User: The target is a DUF4783 domain-containing protein from Salinivirgaceae.

Target sequence: MLKQIGTVLLLITAFHLHSQTALEMPKKLDLGIKKGDASIVARFFNENLEMAIEGDENIYSARQAEFVLQKFFRAHKPKSFYINHQGGKTNTSYIIGTLSTENGSFKMILLLKKSDISVKIHQLRIENE

Starting minibinder: MTEEERRELMRRGERFKDRKVRVKAERGGYIPISFRALYSLIMALAASGIRDDAEEFREIYEEAEEEYEELE

Folding the sequences together gives this model.
């Protein structure tokens, strides 16, 4: 009897820890990605961010990153974005998703951090599946 | 993860940096992610204090690395 209660408590505790809230992806960011609108996505860029798109990896200003992302969206018009996995904590999360485009599928990886007033993209990676 | 361990992981992974690692998805199936992308994610998660996830991805990274080394 006591051993059963201990086992159930352990399972409940593990389940609750797994379901701790991670910083959510803003709905407008999700929309910007799905529409291939680099200007919408760039509103979420940190002042400087790490960006890697098809092997072009650098630390960019928000404006430089917007241009690079716009070039990518023009070459690969998004059709849908599906989140395969996400995790993190209240102030920092990561997202691994599949971006389906008119001419290929890409893996997108985002690192999001909460600032005092907003959620910002600190890293964005896009690579072929 | 120590700075020495981090440098060793990067050095060992350079051979396979553009090869894919199969990472298990939450809803089933596998996600192909390059070694370089997975390394970058591991470093970012560790730096952000998300250590359990960083260690889980590190184990996946090292298992995939061993599999590729066996094919050589």
């Amino acid at each position: 009897m006591l051993k059963q209660i201990g086992t159930v408590l352990l399972l409940i505790t593990a389940f609750h820890l797994h379901s701790q809230t991670a910083l959510e992806m803003p709905k407008k960011l999700d929309l910007g990605i799905k529409k291939g609108d680099a200007s919408i996505v760039a509103r979420f860029f940190n002042e400087n961010l790490e960006m890697a798109i098809e092997g072009d990896e650098n630390i960019y200003s928000a404006r430089q990153a917007e241009f690079v992302l716009q070039k990518f969206f023009r070459a690969h018009k998004p059709k849908s974005f599906y989140i395969n996995h996400q995790g993190g904590k209240t102030n920092t999360s990561y997202i691994i998703g599949t971006l389906s485009t008119e001419n290929g599928s890409f893996k997108m990886i985002l690192l999001l951090k909460k600032s005092d007033i907003s959620v910002k993209i600190h890293q964005l990676r896009i690579e072929n599946e | 993860m120590t700075e020495e361990e981090r440098r060793e992981l990067m050095r060992r992974g350079e051979r396979f940096k553009d090869r894919k690692v199969r990472v298990k998805a939450e809803r089933g199936g596998y996600i192909p992610i390059s070694f370089r992308a997975l390394y970058s994610l591991i470093m970012a998660l560790a730096a952000s204090g998300i250590r359990d996830d960083a260690e889980e991805f590190r184990e996946i990274y090292e298992e995939a690395e061993e599999e590729y080394e066996e094919l050589e």

Model: All structures and binding effects here are model predictions, so experiments might show something different.

User: The first candidate changes binder proline 32 to phenylalanine and serine 40 to aspartate. Strand residue Pro32 rests against target Glu129, while helical Ser40 hydrogen-bonds to target Gln123 and Arg125. Would predicted binding get stronger?

Model: No, it is predicted to weaken instead, so the start remains the baseline. Phe32 only grazes target Lys107. Asp40 forms a salt bridge with target Arg125 but sits near Glu50 and Glu57. Repulsion from those glutamates may contribute, though neither substitution is tested alone.

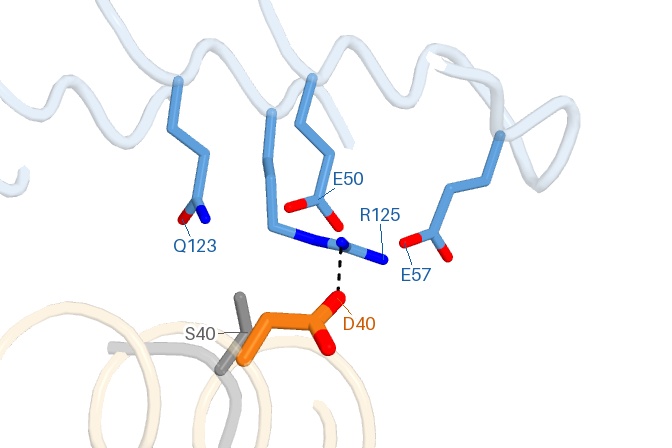
Serine 40 to aspartate near target Glu50, Glu57, Gln123 and Arg125, with the old side chain gray, the new one orange and target residues blue. Each close-up shows one of several predicted models, with close polar atoms joined by dashes; some don't hold up in repeat predictions, and the text doesn't count them.

User: Take proline 32 to valine with leucine 41 to glutamate. Pro32 touches target Glu129, and Leu41, in the second helix, lies against target Tyr94. Is the predicted effect enhancing, neutral or detrimental?

Model: Strongly detrimental in the prediction, with no reliable placement of the binder. A plausible cause is putting a charge where leucine covers an aromatic ring, but the valine could contribute.

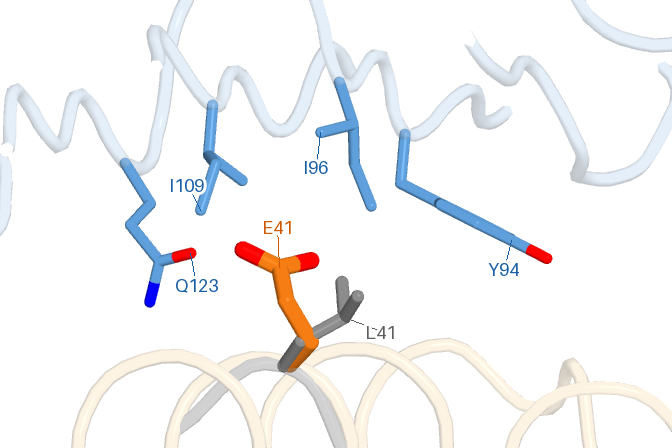
Leucine 41 to glutamate near target Tyr94, Ile96 and Ile109.

User: What's the verdict on alanine 25 to glycine with phenylalanine 57 to histidine? Ala25, in the first strand, brushes target Asn84. Phe57, in the third helix, leans on target Tyr94.

Model: Unfavourable, with much weaker predicted binding. Gly25 skims target Asn84 and His85, His57 hardly reaches Tyr94, and binder Gly49 loses its backbone hydrogen bond to target Lys89. Histidine probably covers the tyrosine less well, and glycine may loosen the strand.

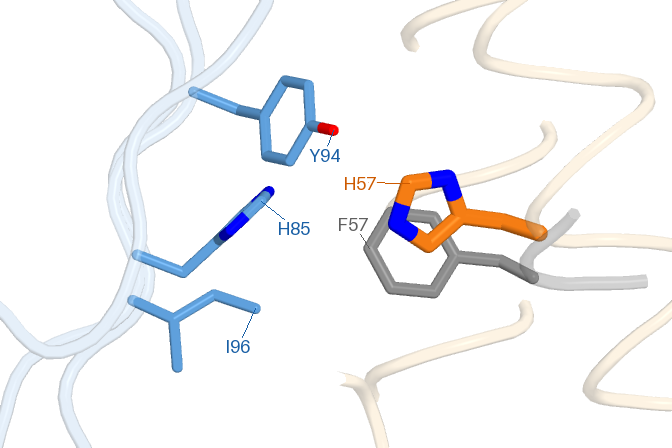
Phenylalanine 57 to histidine beside target His85, Tyr94 and Ile96.

User: Does proline 32 to glutamate with serine 40 to arginine improve predicted recognition? These positions currently contact target Glu129, and target Gln123 and Arg125, respectively.

Model: Yes, predicted recognition improves, and this becomes the baseline. Arg40 forms a salt bridge with target Glu50 and a backbone hydrogen bond to Gln123, despite the nearby positive Arg125. Glu32 just brushes target Lys107. Binder Lys24 and Glu26 gain hydrogen bonds to target His85 and Gln86. A positive charge plausibly suits the acidic patch that aspartate faced, though the substitutions share the credit.

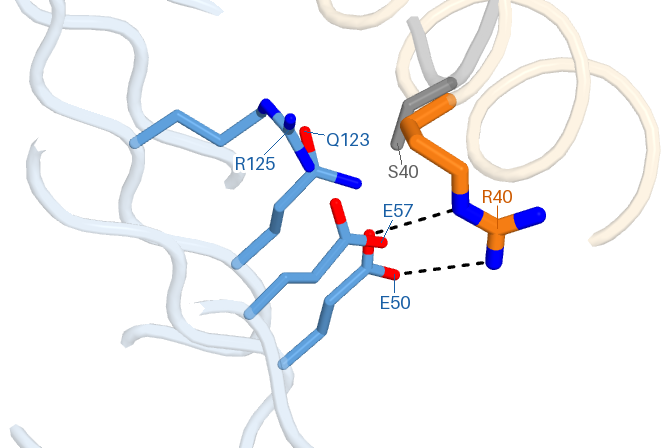
Serine 40 to arginine among target Glu50, Glu57, Gln123 and Arg125.

User: Binder Ala25 lightly touches target Asn84, and Leu41 sits against target Tyr94. With alanine 25 to valine and leucine 41 to aspartate, would modelled binding strengthen?

Model: No, it is predicted to weaken sharply, and the model cannot settle on a bound arrangement. As with glutamate, an acid at 41 may be poorly suited to this hydrophobic surface, although the valine's role is unresolved.

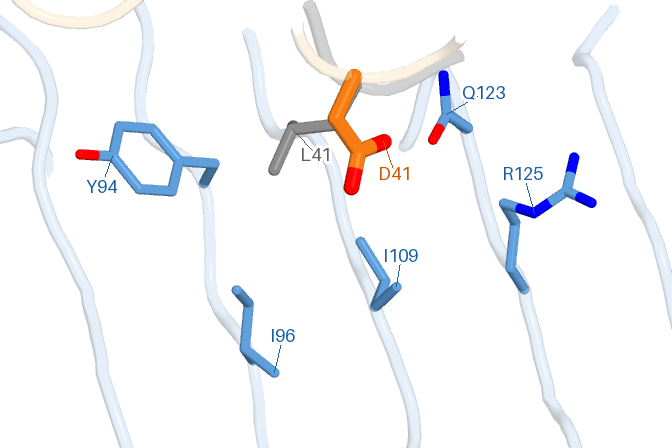
Leucine 41 to aspartate, overlaid on the baseline pose near target Tyr94, Ile96 and Ile109.

User: How would you classify tyrosine 68 to leucine? Tyr68, in the binder's third helix, has no lasting contact with the target.

Model: Neutral for predicted affinity, so the baseline stays. Leu68 also keeps clear of the target, which probably explains the tolerance. Binder Lys24 loses its backbone hydrogen bond to target His85 at no evident cost.

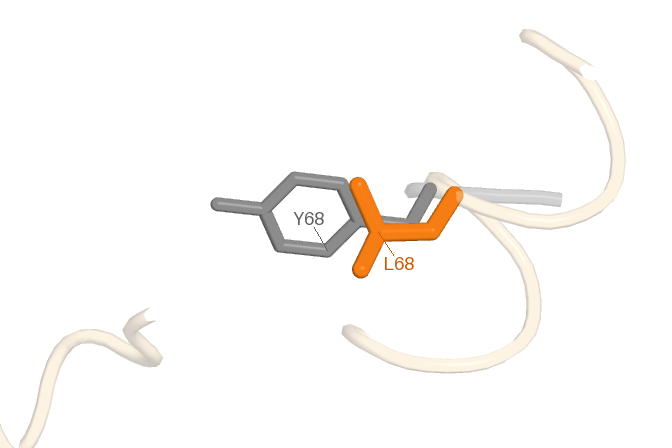
Tyrosine 68 to leucine, with no target residue close enough to draw.

User: What's the verdict on lysine 20 to histidine with leucine 41 to asparagine? Lys20, in the first strand, makes a salt bridge with target Glu127 and hydrogen-bonds to the Asn128 backbone. Leu41 contacts target Tyr94.

Model: Very unfavourable in the model, which finds no dependable binding position. Even an uncharged polar residue may be unsuitable at 41, but removing the lysine could also matter.

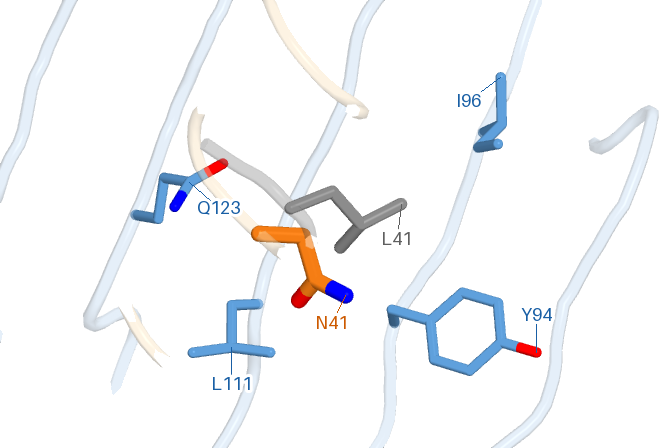
Leucine 41 to asparagine, overlaid on the baseline pose near target Tyr94, Ile96 and Leu111.

User: Binder Ser34, in the second strand, hydrogen-bonds to target Glu127 through backbone and side chain. Asp53, in the third helix, touches and hydrogen-bonds to target Tyr94. Does serine 34 to aspartate with aspartate 53 to methionine improve recognition?

Model: No, predicted recognition worsens greatly, leaving the binder's placement uncertain. Asp34 would probably repel target Glu127, and methionine is a poor hydrogen-bond partner for the tyrosine. Either could be responsible.

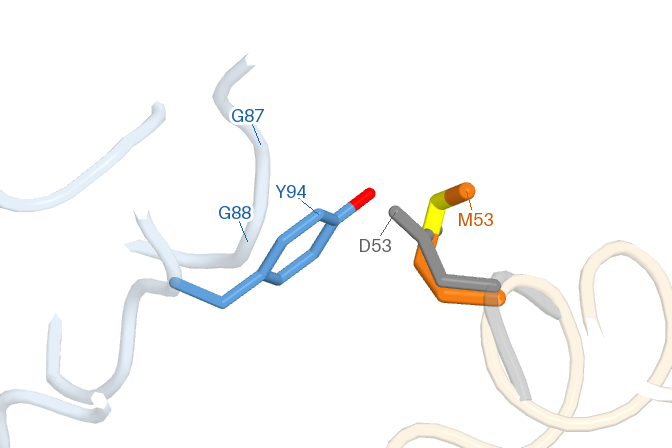
Aspartate 53 to methionine, overlaid on the baseline pose near target Gly87, Gly88 and Tyr94.

User: Leu45, in the binder's second helix, also rests on target Tyr94. Would leucine 45 to lysine strengthen predicted binding?

Model: No, predicted binding becomes far weaker, and no convincing complex emerges. This substitution stands alone, so the loss belongs to position 45. Lysine likely brings a charge into a spot that needs nonpolar contact.

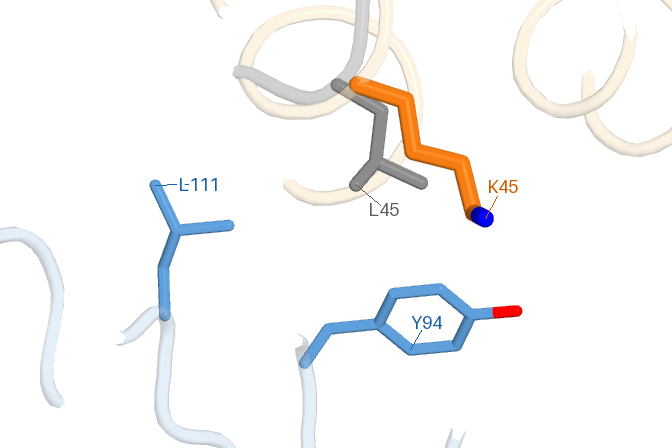
Leucine 45 to lysine, overlaid on the baseline pose beside target Tyr94 and Leu111.

User: Binder loop residue Glu26 touches target His85 and hydrogen-bonds to the backbones of Asn84 and Gln86. Is glutamate 26 to aspartate enhancing, neutral or detrimental?

Model: Enhancing, by prediction, and it joins the baseline. Asp26 keeps those contacts and adds a hydrogen bond to target His85, although binder Lys24 loses its own bond to that residue. The shorter side chain seems to position the same charge better against this strand.

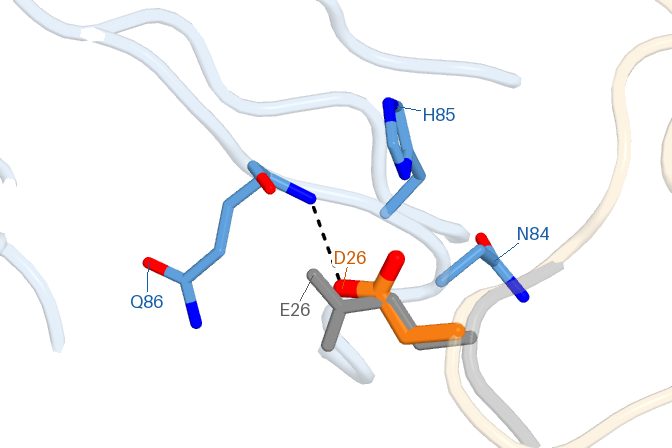
Glutamate 26 to aspartate beside target Asn84, His85 and Gln86.

User: What's the verdict on arginine 40 to asparagine with leucine 41 to phenylalanine? Arg40 contacts target Glu50, Gln123 and Arg125, and Leu41 meets target Tyr94.

Model: Unfavourable, with a large predicted loss. Asn40 hydrogen-bonds to target Glu57 but gives up the Glu50 salt bridge. Phe41 reaches target Tyr94, Ile96 and Ile109, while binder Ile33 and Ala44 lose touch with target Ile96 and Leu111. The ring may crowd out its neighbours, or the missing charge may dominate.

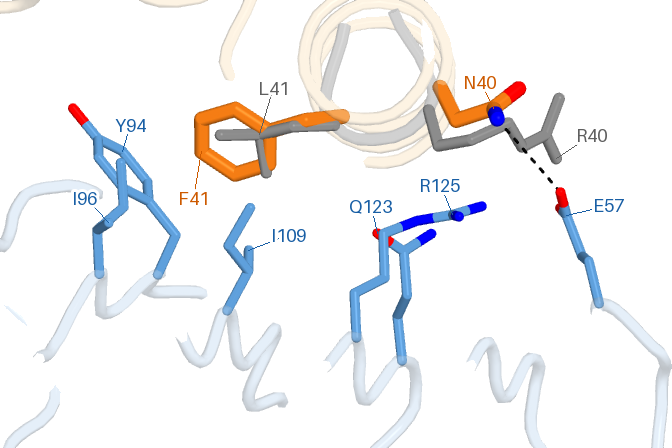
Arginine 40 to asparagine and leucine 41 to phenylalanine near target Glu57, Tyr94, Ile96 and Arg125, with the old binder overlaid on the new pose.

User: Ser48, in the binder's second helix, hydrogen-bonds to target Lys113. Does serine 48 to asparagine improve recognition?

Model: No, predicted recognition is essentially unaffected, and the baseline keeps serine. Asn48 retains the bond and nestles against target Thr92 and Lys113. Binder Gly49 and Ile50 gain contacts with the target's Gly88–Lys89 loop, but Arg40 loses its bond to target Gln123, so the changes may cancel.

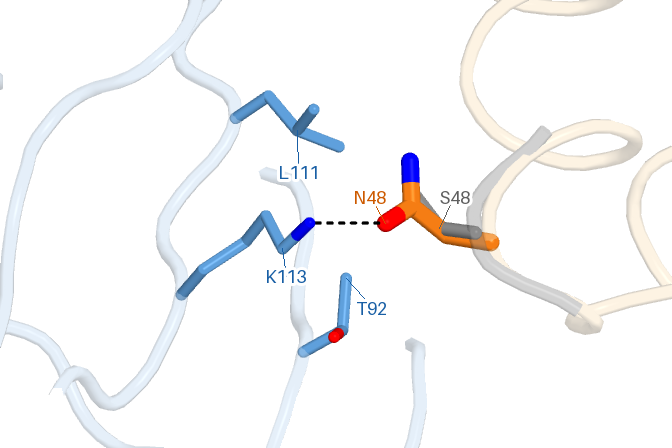
Serine 48 to asparagine beside target Thr92, Leu111 and Lys113.

User: Suppose the binder carries serine 48 to asparagine together with tyrosine 68 to phenylalanine. Ser48 bonds to target Lys113, and Tyr68 has no persistent partner on the target. Would binding get stronger?

Model: Yes, it is predicted to strengthen, and both enter the baseline. Asn48 again meets target Thr92 and Lys113, while Phe68 stays off the interface. Binder Arg40 gains a salt bridge with target Glu57, but Lys20 loses its bridge to target Glu127 and Ile33 loses target Ile96 and Lys107. Asparagine alone is neutral, so Phe68 may help indirectly, though the contacts do not show how.

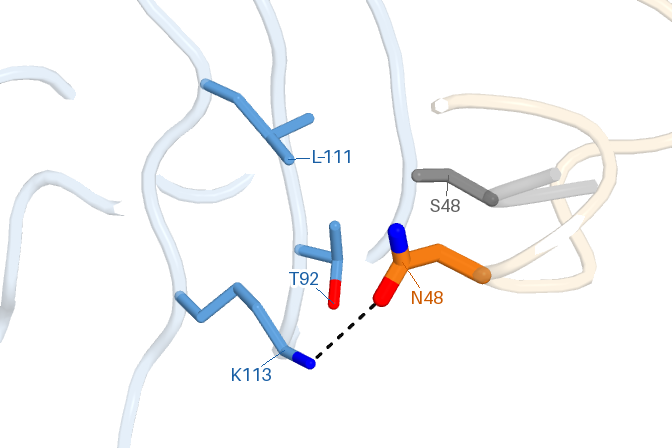
Serine 48 to asparagine near target Thr92, Leu111 and Lys113.

User: Binder Lys20 now just hydrogen-bonds to the backbone of target Asn128. How would you classify lysine 20 to arginine?

Model: Neutral in the prediction, so lysine stays. Arg20 keeps that bond and restores the salt bridge with target Glu127. That bridge apparently adds little, perhaps because water competes for the charges.

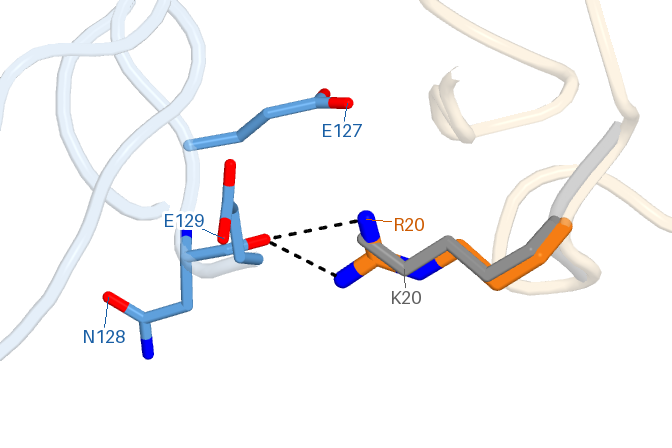
Lysine 20 to arginine near target Glu127, Asn128 and Glu129.

User: What's the verdict on arginine 27 to alanine? This binder loop residue only skims target Tyr82.

Model: Neutral. Predicted binding is about unchanged, as is the baseline. Ala27 touches target Tyr82 just as lightly, suggesting the long side chain contributes little.

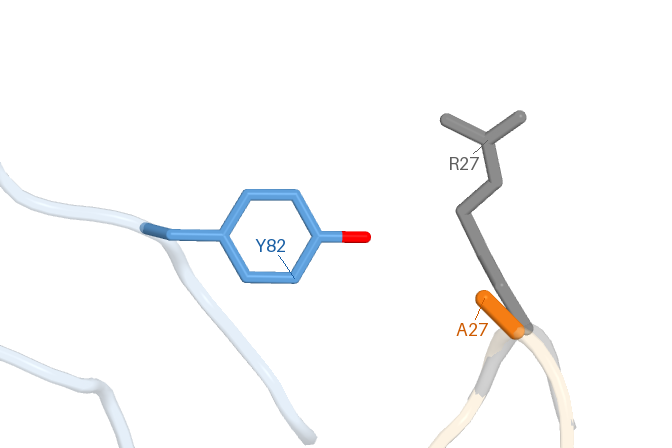
Arginine 27 to alanine beside target Tyr82.

User: Does tyrosine 39 to alanine with phenylalanine 57 to leucine improve recognition? Tyr39, in the second helix, makes no sustained target contact, whereas Phe57 lies against target Tyr94.

Model: No, predicted recognition worsens. Ala39 stays off the target and Leu57 still meets Tyr94, but binder Asp53 loses its hydrogen bond to that tyrosine. New hydrophobic contacts with target Ile96 and Leu111 do not compensate. Phenylalanine may fit best at 57, or Tyr39 may support the binder's fold.

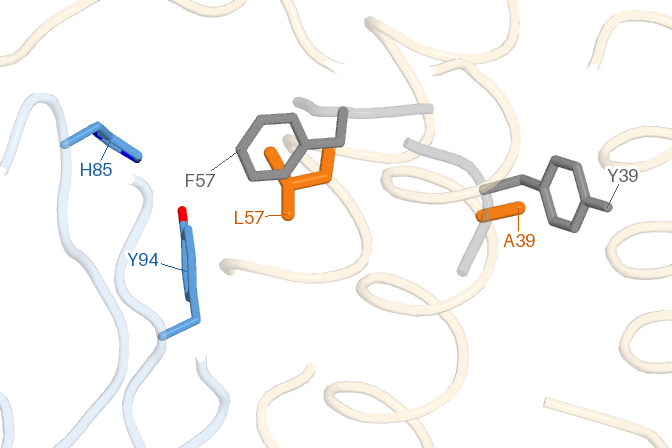
Phenylalanine 57 to leucine and tyrosine 39 to alanine, with target His85 and Tyr94.

User: Binder Lys20 bonds to the target's Asn128 backbone, and Ile33, in the second strand, sits against target Ile109. Would lysine 20 to histidine with isoleucine 33 to leucine strengthen binding?

Model: No, it is predicted to weaken, and the binder shifts position. His20 drops the bond and merely brushes target Lys107, while Leu33 touches target Ile96 and Ile109. Histidine's shorter reach or leucine's different branching could be the cause.

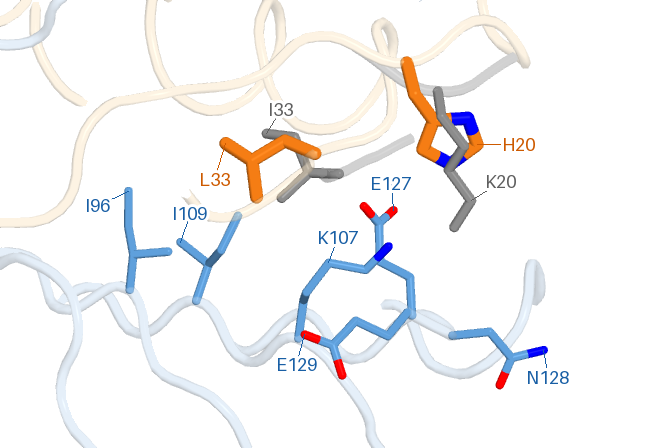
Isoleucine 33 to leucine and lysine 20 to histidine near target Ile96, Lys107, Ile109 and Asn128.

User: How would you classify aspartate 26 to glutamate with glutamate 32 to aspartate? Asp26 hydrogen-bonds to target Asn84, His85 and Gln86, and Glu32 grazes target Lys107.

Model: Detrimental to predicted affinity. Glu26 still touches His85 but loses those hydrogen bonds, while Asp32 remains marginal. Binder Lys20 regains its salt bridge with target Glu127. Position 26 is the likelier cause, since the opposite substitution helps on its own.

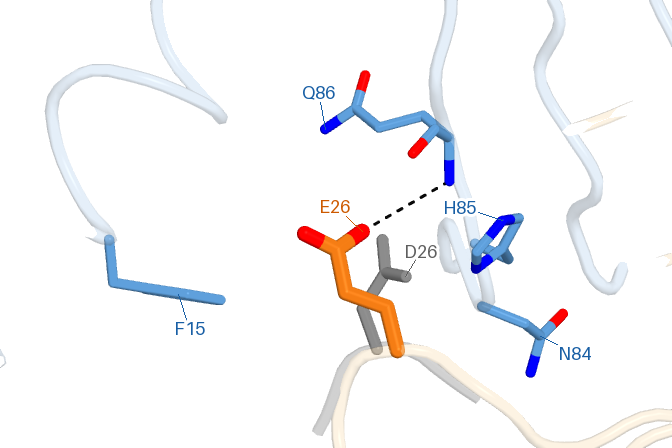
Aspartate 26 to glutamate near target Asn84, His85 and Gln86.

User: Which design comes out best, and what does this target want?

Model: The best carries glutamate 26 to aspartate, proline 32 to glutamate, serine 40 to arginine, serine 48 to asparagine and tyrosine 68 to phenylalanine. It is predicted to bind far better than the start, with a confidently modelled interface.

Final sequence: MTEEERRELMRRGERFKDRKVRVKADRGGYIEISFRALYRLIMALAANGIRDDAEEFREIYEEAEEEFEELE

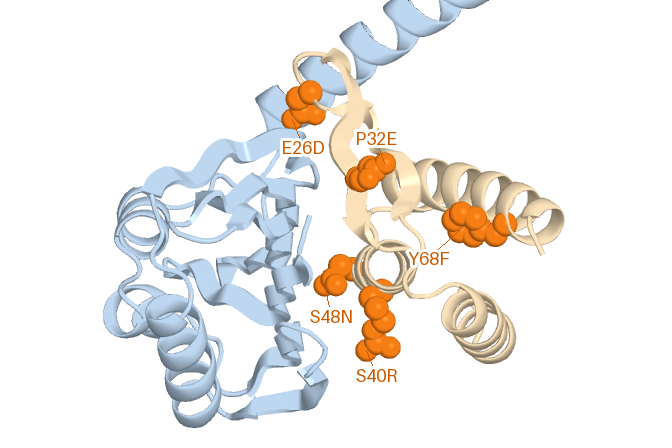
The final complex, with the target pale blue, the binder pale orange and side chains that differ from the start as orange spheres.

The predictions favor surrounding target Tyr94 with hydrophobic Leu41, Leu45 and Phe57, plus a hydrogen bond from Asp53. Binder Ile31 and Ile33 cover the neighbouring surface at target Ile96 and Ile109.

Around that core, they favor a short acid at binder position 26 for target Asn84 to Gln86, and arginine at 40 for target Glu50 and Glu57. Ser34 and Lys20 or Arg20 supply hydrogen bonds to target Glu127 and Asn128. Asn48 fits against target Thr92 and Lys113, but its predicted gain appears only alongside Phe68. Binder position 27 tolerates losing its long side chain.

The clearest thing to avoid is lysine at binder position 45. Polar or bulkier residues at 41, acids at 34 or 40, histidine at 20 and replacements for Phe57 also fare poorly in the predictions, though always in paired substitutions, so those warnings are less certain.